Side-chain substitutions in a minibinder against cyp5

The target is peptidyl-prolyl cis-trans isomerase cyp5 from Rhizopus delemar.

Target sequence: MAAKNLPKVFFDVAVNGKPSGRLTFKLFSDTVPKTAENFRALCTGEKGTGVSGKPLHYKGSHFHRIIPGFMAQGGDFTMGNGRGGESIYGHKFNDENFTLKHTGKGVLSMANAGPNTNGSQFFITFDKTPWLDGNHTVFGQLVEGNQVLEILEQHGTQSGMPTAKVEIVDCGEIKN

Starting binder sequence: SLQEEFERLKKEIYKTIKKTRAVKKLGGGKKEKKEDEKLIKELDSLMVKMFRLINFGIDPDDPNLDKQFEILTKILKMYKELLAQ

A model of the two together, with the target as the first chain:
Amino acid sequence: MAAKNLPKVFFDVAVNGKPSGRLTFKLFSDTVPKTAENFRALCTGEKGTGVSGKPLHYKGSHFHRIIPGFMAQGGDFTMGNGRGGESIYGHKFNDENFTLKHTGKGVLSMANAGPNTNGSQFFITFDKTPWLDGNHTVFGQLVEGNQVLEILEQHGTQSGMPTAKVEIVDCGEIKN
Amino acid sequence: SLQEEFERLKKEIYKTIKKTRAVKKLGGGKKEKKEDEKLIKELDSLMVKMFRLINFGIDPDDPNLDKQFEILTKILKMYKELLAQ
Repeated sequence: MAAKNLPKVFFDVAVNGKPSGRLTFKLFSDTVPKTAENFRALCTGEKGTGVSGKPLHYKGSHFHRIIPGFMAQGGDFTMGNGRGGESIYGHKFNDENFTLKHTGKGVLSMANAGPNTNGSQFFITFDKTPWLDGNHTVFGQLVEGNQVLEILEQHGTQSGMPTAKVEIVDCGEIKN
Repeated sequence: SLQEEFERLKKEIYKTIKKTRAVKKLGGGKKEKKEDEKLIKELDSLMVKMFRLINFGIDPDDPNLDKQFEILTKILKMYKELLAQ
């Protein structure tokens, strides 16, 4: 019997301040427990203040880059522009493994600046991205909110600069 | 410079795309299939390097950043076309 109680987390998303719905993710803590735990705890905010002096919490952060047909990227709660972020383990942590692949839409994967540079930035795919396999750690999958993910994609551009502020106005863990 | 490295990667990517297109035109022999797989793997590596360069390694206030991401987006469209063949 495989363990089946994988954590679920959510983002409540607003577009220019207008509530637009909820993204719900399943986290693969059975395959990438350290990577999944980082994301789960950043959703709850339970770890308090990080080494940067900012809360270790996705709440109030936004998606700073959205490219239709590719991905939406967020999780930079220290600088808001793609240069920041911080993990619950310190500034960065190692690549855990590359067992899970970028096989389709709604894949949750870690953004990085090269080997062993995981912080808090992540992306959600709009389509498979096999060219990222072996280079970015997949750790979750969207299980509810496909309509909300499509709203995110609609606010993307060819350059990736969003057409609106796409903000995570609330987030947390879904406990049963 | 970071702009010079971006231009170098862009040239290599377009060169690799051109080679891959040529190999796909030759048909599905065992030799051609192996070369196709090699070229796709090379293209994957170059695209990851470009993505990392412009996503984390470049100043977010760089006036060229939007243009660089537009080029990556065009490259991704070409990549998807190659995978569909």

All structures and outcomes described here are computed predictions, and none has been measured.

1. F69Q with K80H, in helix 3, is predicted to be strongly deleterious, so the starting design remains the parent sequence. Unlike the phenylalanine, binder Gln69 does not rest against target Arg65. Binder His80 meets target Lys128 but gives up the lysine's salt bridge to Asp127 and hydrogen bond to the Gly69 backbone. Either substitution could be responsible.

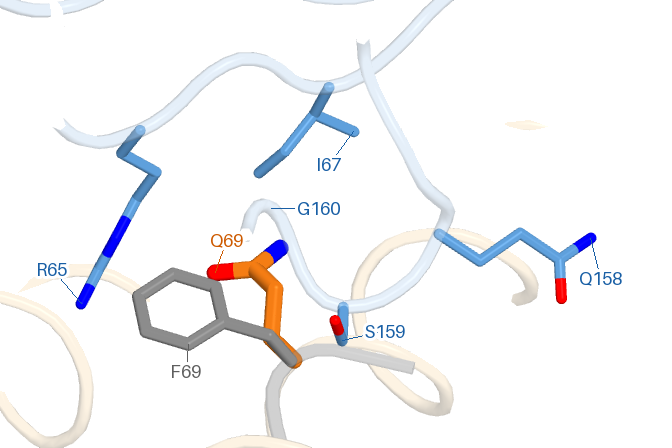
F69Q near target Arg65, Ile67 and Ser159, with the old side chain gray, the new one orange and target residues blue. These views use one predicted model apiece and draw its polar contacts as dashes; some don't hold up in repeat predictions, and the text doesn't count them.

2. P60E with E70L is predicted to be neutral and is not kept. In the binder's loop, Glu60 exchanges proline's packing against target Asn81 and Arg83 for a backbone hydrogen bond to Arg83. Binder Leu70 lies against target Gln158 and Ser159 as glutamate does, suggesting that charge is dispensable there.

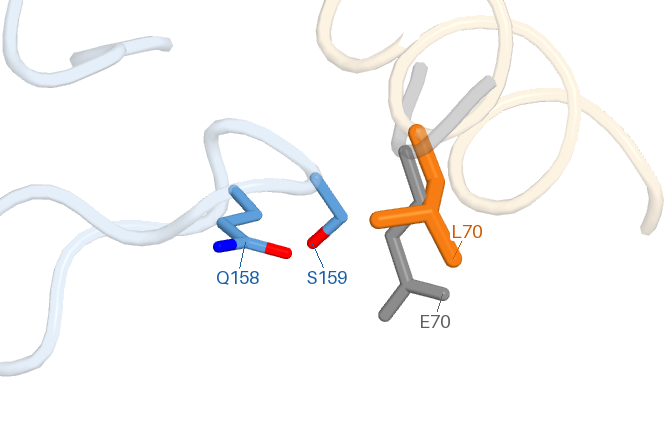
E70L beside target Gln158 and Ser159.

3. With N55Y and F56V in helix 2, the modelled interface deteriorates sharply. Binder Tyr55 reaches target Arg65, Ile67, Phe70 and Met71 but forfeits the hydrogen bond to Gln73. Binder Val56 keeps target Asn112 and Ala113 while losing Ala111 and Gln121. Excess bulk at one position, or too little at the other, may be the cause.

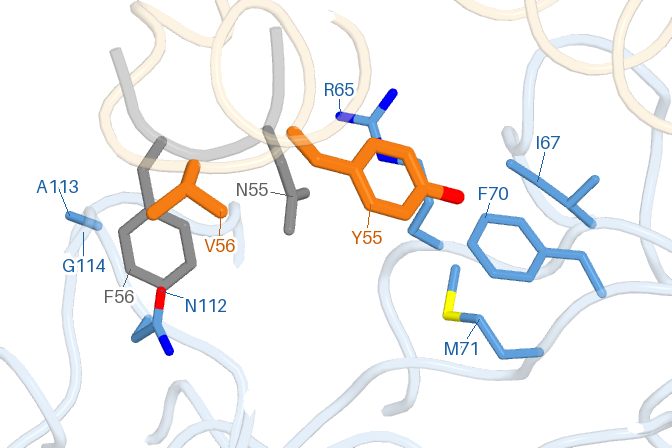
N55Y and F56V with target Arg65, Phe70, Met71, Asn112 and Ala113.

4. N55T, D59W and L65S make the design far less likely to bind, by the model. Binder Trp59 gains contacts with target His64, Arg65, Asn81 and Met161, and binder Ser65 hydrogen-bonds to target Arg65. However, binder Thr55 loses the bond to target Gln73, and helix 3 loses packing against target Ile67 and Ser159. The added contacts apparently fail to compensate.

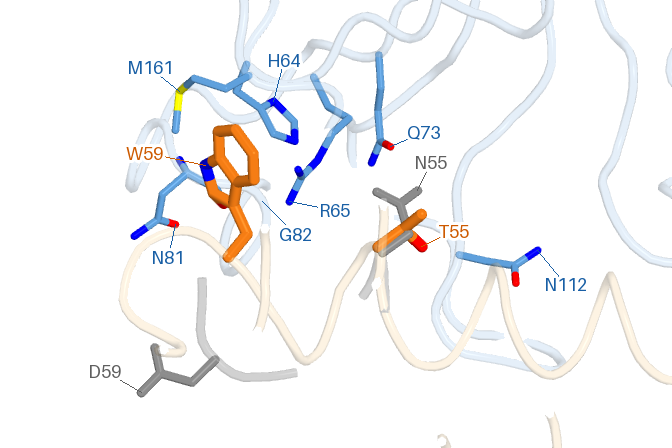
D59W and N55T near target His64, Arg65, Gln73 and Asn81, with the old binder laid onto the new pose.

5. The pair P60S and Y79M is predicted to be strongly deleterious. In the parent sequence, Pro60 rests on target Asn81 and Arg83, and binder Tyr79 on target Trp131. The variant cannot be placed reliably on the target, so there are no new contacts to interpret.

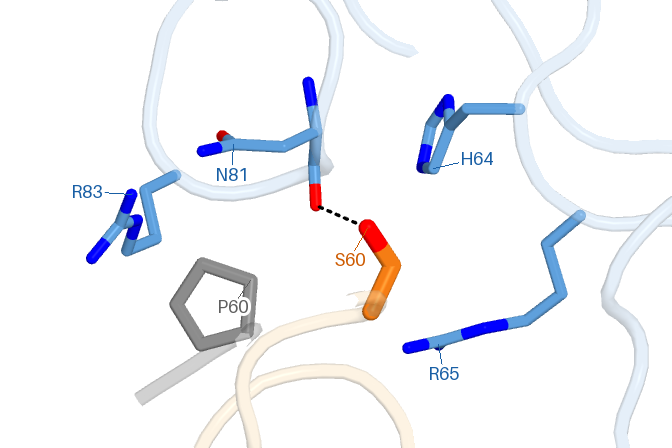
P60S with target His64, Arg65, Asn81 and Arg83.

6. With L76V and L83E in helix 3, the modelled interface improves slightly, and both enter the parent sequence. The smaller binder Val76 still touches target Phe70 and Trp131, while binder residue 83 remains peripheral. Binder Tyr79 and Lys80 gain packing against target Pro130 and Asp127, respectively, perhaps because the helix settles closer.

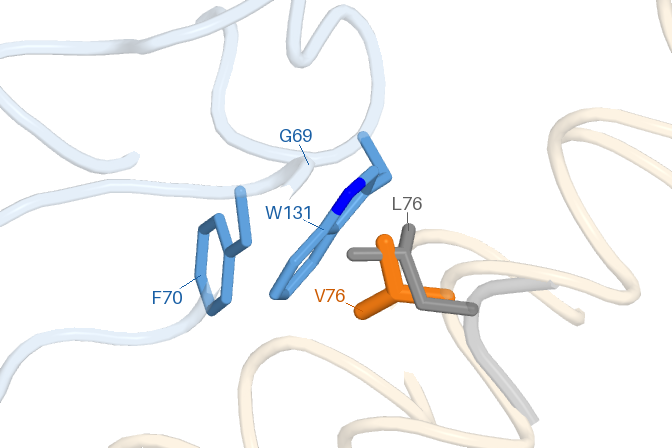
L76V beside target Gly69, Phe70 and Trp131.

7. D44S, N55S and F69W are together predicted to be slightly beneficial and are carried forward. Binder Trp69 adds target Met71 to the Arg65, Ile67 and Ser159 contacts, although binder Phe51 trades that methionine for target Phe123. Binder Asp66 gains a salt bridge to target Arg65. Binder Ser44 keeps target Trp131, whereas binder Ser55 only grazes target Gln73. No single substitution can be credited.

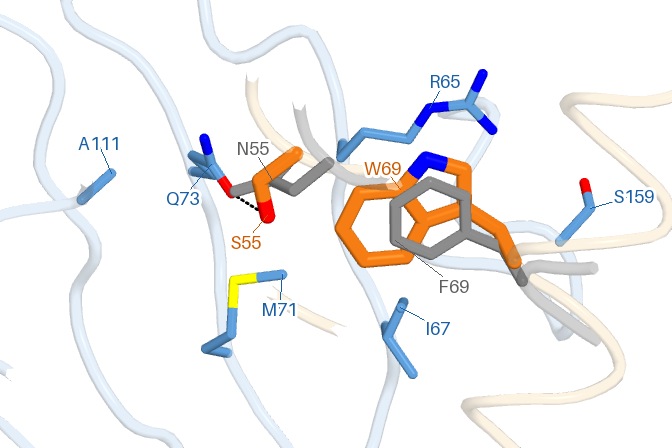
F69W and N55S with target Arg65, Ile67, Met71 and Gln73.

8. E42K and I54L make the design more likely to bind, by the model, and join the parent sequence. Neither helix 2 position holds a consistent target contact before or after. Binder Phe51 regains target Met71, but the contacts otherwise leave the gain unexplained; an effect on the binder's own fold is possible.

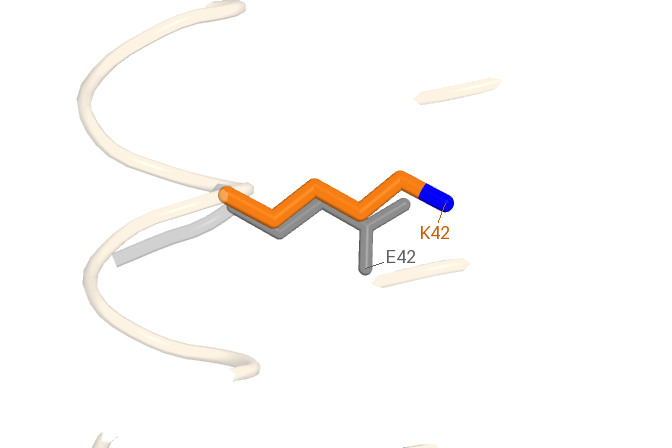
E42K, with no target residue close enough to be drawn.

9. W69F with T73A is predicted to be neutral, and the parent sequence stands. Binder Phe69 loses target Met71, while binder Ala73 loses target Ile67 and the hydrogen bond to the Gln158 backbone. These contacts appear expendable, though a new backbone hydrogen bond from binder Phe56 to target Arg83 may offset them.

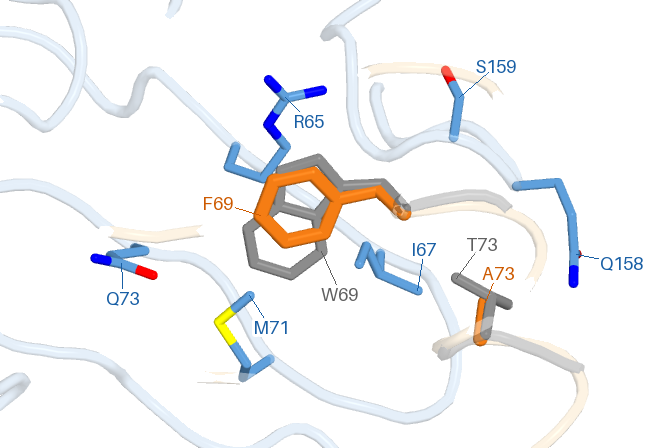
W69F and T73A with target Arg65, Ile67, Met71 and Gln158.

10. After M47F and R52Y, the modelled interface deteriorates. Binder Phe47 extends beyond target Trp131 to Phe70 and Leu132, but its neighbor Val48 loses target Trp131 and Leu132. Binder Tyr52 lacks arginine's hydrogen bonds to target Asn112 and the Asn135 backbone. Crowding and lost polar bonding are both plausible costs.

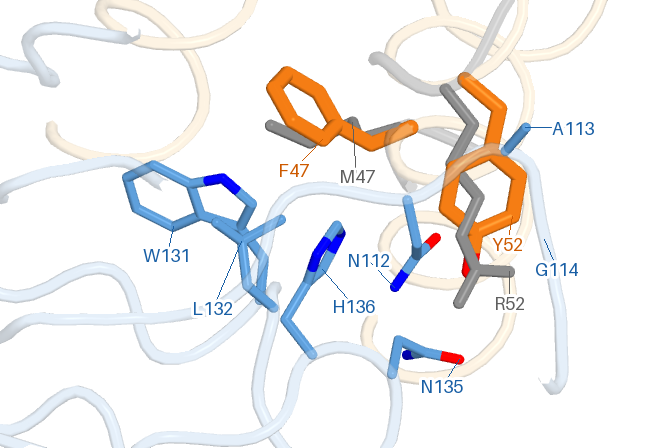
M47F and R52Y with target Asn112, Trp131, Leu132 and Asn135.

11. V76I and K77Q leave the modelled interface about as favorable as before and are not adopted. Binder Ile76 covers target Phe70 and Trp131 as valine does, consistent with a patch that accepts several aliphatic shapes. Binder Gln77 drops lysine's hydrogen bond to target Gln158 at little apparent cost.

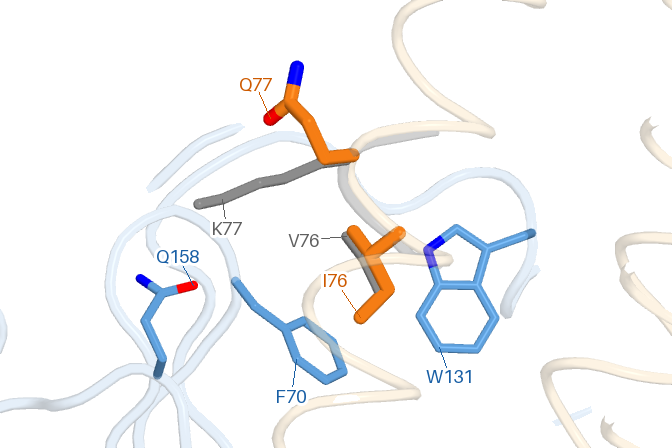
V76I and K77Q with target Phe70, Trp131 and Gln158.

12. S55Q with L72M is predicted to be neutral and is set aside. In the current parent sequence, Ser55 hydrogen-bonds to target Gln73; glutamine preserves this bond and also reaches target Ala111. Binder Met72 gains target Trp131, but binder Asp66 loses its salt bridge to target Arg65, so the changes may cancel.

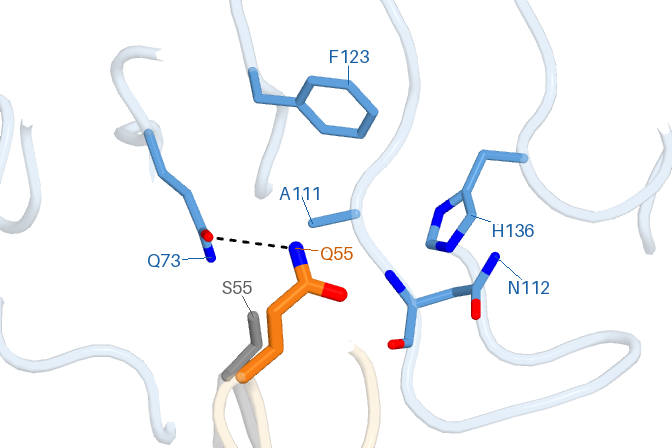
S55Q near target Gln73, Ala111 and Asn112.

13. With F51W, W69F and T73A, the design is about as likely to bind, by the model, and the parent sequence is retained. Binder Trp51 touches the same target residues as phenylalanine: Phe70, Met71, Phe123, Trp131, Leu132 and His136. Since the other two substitutions are neutral together in trial 9, this largely hydrophobic pocket seems to accept either aromatic side chain.

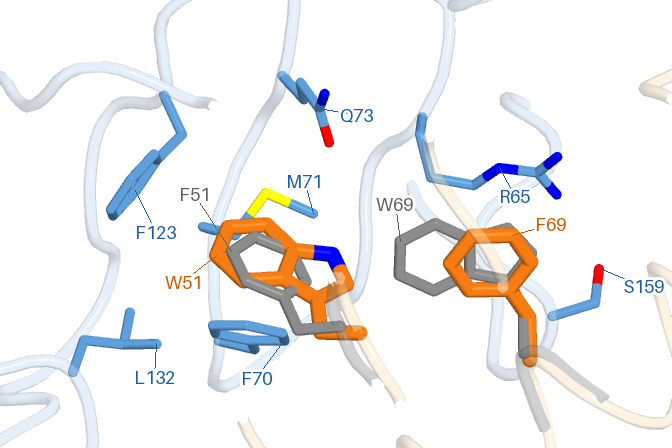
F51W and W69F with target Arg65, Phe70, Met71, Phe123 and Leu132.

14. D59S and T73A are predicted to be neutral and are not kept. Binder Ser59 gives up a salt bridge to target Arg83, and binder Ala73 scarcely reaches target Ile67 and Gln158. The bridge may contribute little, as is common when water competes for charged groups.

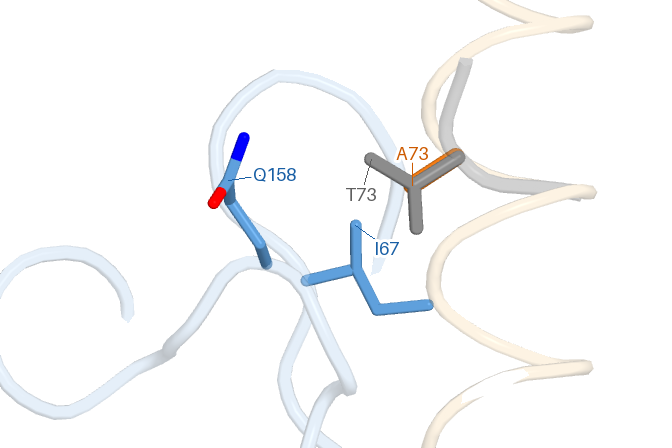
T73A beside target Ile67 and Gln158.

15. For P60Q with D66S, the prediction is neutral, leaving the parent sequence unchanged. Binder Ser66 loses aspartate's salt bridge to target Arg65, while binder Gln60 forms a hydrogen bond to that same arginine. One polar partner may stand in for the other.

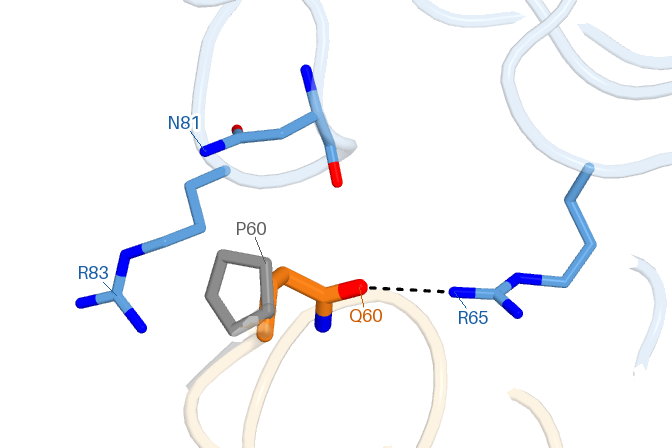
P60Q with target Arg65, Asn81 and Arg83.

16. F56Q and E70T make binding less likely, by the model. Binder Gln56 retains target Asn112 and Gln121 but loses Ala111 and Ala113, and binder Thr70 loses target Ser159. As in trial 3, the decline accompanies removal of a broad ring that probably suits this alanine-lined surface.

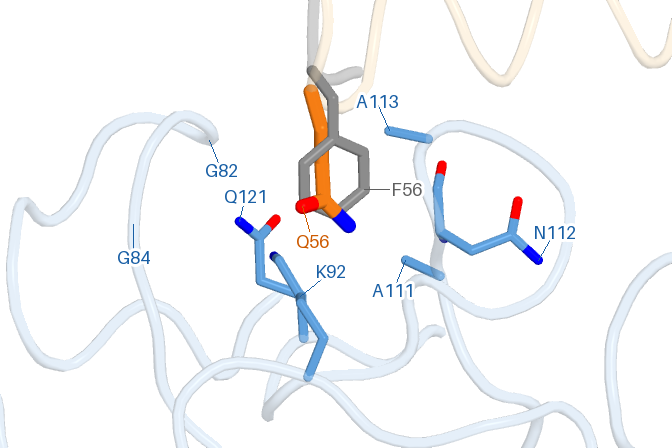
F56Q near target Ala111, Asn112, Ala113 and Gln121.

17. E70N with E83F is predicted to be neutral and is not adopted. Binder Phe83 finds no stable partner, and binder Asn70 keeps target Gln158 but loses Ser159. Because that loss is tolerated here, F56Q becomes the likelier cause of the decline in trial 16.

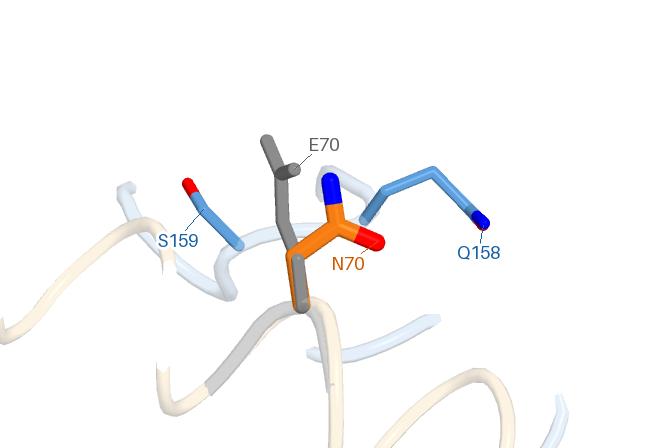
E70N beside target Gln158 and Ser159.

18. With V48M and P60S, the modelled interface holds steady, as does the parent sequence. Binder Met48 keeps target Leu132 and Asn135 but loses Trp131. Binder Ser60 preserves proline's contacts and adds a hydrogen bond to target Asn81. This tolerance points to Y79M in trial 5, although the surrounding sequences differ.

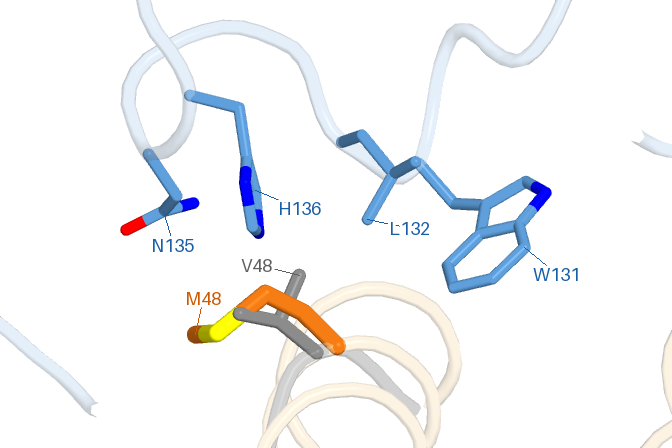
V48M with target Trp131, Leu132, Asn135 and His136.

19. S44F with P60D is predicted to be deleterious. Binder Phe44 touches target Trp131 as serine does, gaining no partner for its bulk. Binder Asp60 keeps target Asn81 but loses Arg83, which now hydrogen-bonds to the backbone of binder Ser55 and Ile58. The loop may rearrange, but the contacts do not establish which substitution is costly.

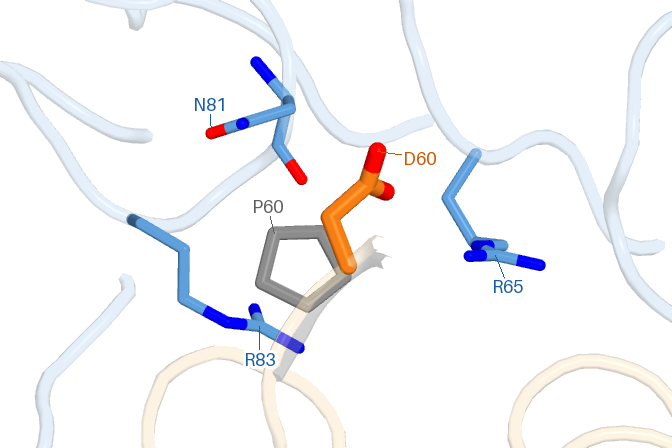
P60D with target Arg65, Asn81 and Arg83.

The best design overall is that of trial 8, carrying E42K, D44S, I54L, N55S, F69W, L76V and L83E. By the model, it is far more likely to bind than the starting design, and its interface is predicted with confidence.

Final binder sequence: SLQEEFERLKKEIYKTIKKTRAVKKLGGGKKEKKEDEKLIKKLSSLMVKMFRLLSFGIDPDDPNLDKQWEILTKIVKMYKELEAQ

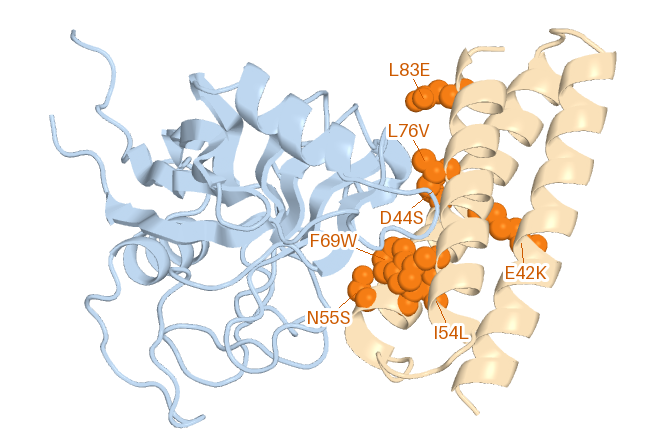
The final complex, with the target pale blue, the binder pale orange and side chains that differ from the start as orange spheres.

The predictions favor a binder that presents aromatic side chains from two helices. These are phenylalanine or tryptophan at position 51 for the pocket around target Phe70, Met71 and Phe123, phenylalanine at 56 over target Ala111 and Ala113, and phenylalanine or tryptophan at 69 against target Arg65 and Ile67. Binder Met47, Val48, Tyr79 and an aliphatic residue at 76 surround target Trp131. The favored polar contacts join binder Arg52 to target Asn112 and Asn135, binder Lys80 to target Asp127 and Gly69, and serine, asparagine or glutamine at binder position 55 to target Gln73.

Binder positions 70, 73, 77 and 83 appear more permissive. The predictions argue against removing the rings at binder positions 56, 69 or 79, replacing Arg52 or Lys80, and introducing tyrosine or threonine at 55, aspartate at 60, or large rings at 44, 47 or 59. Each of these cautions is an inference from substitutions made in combination.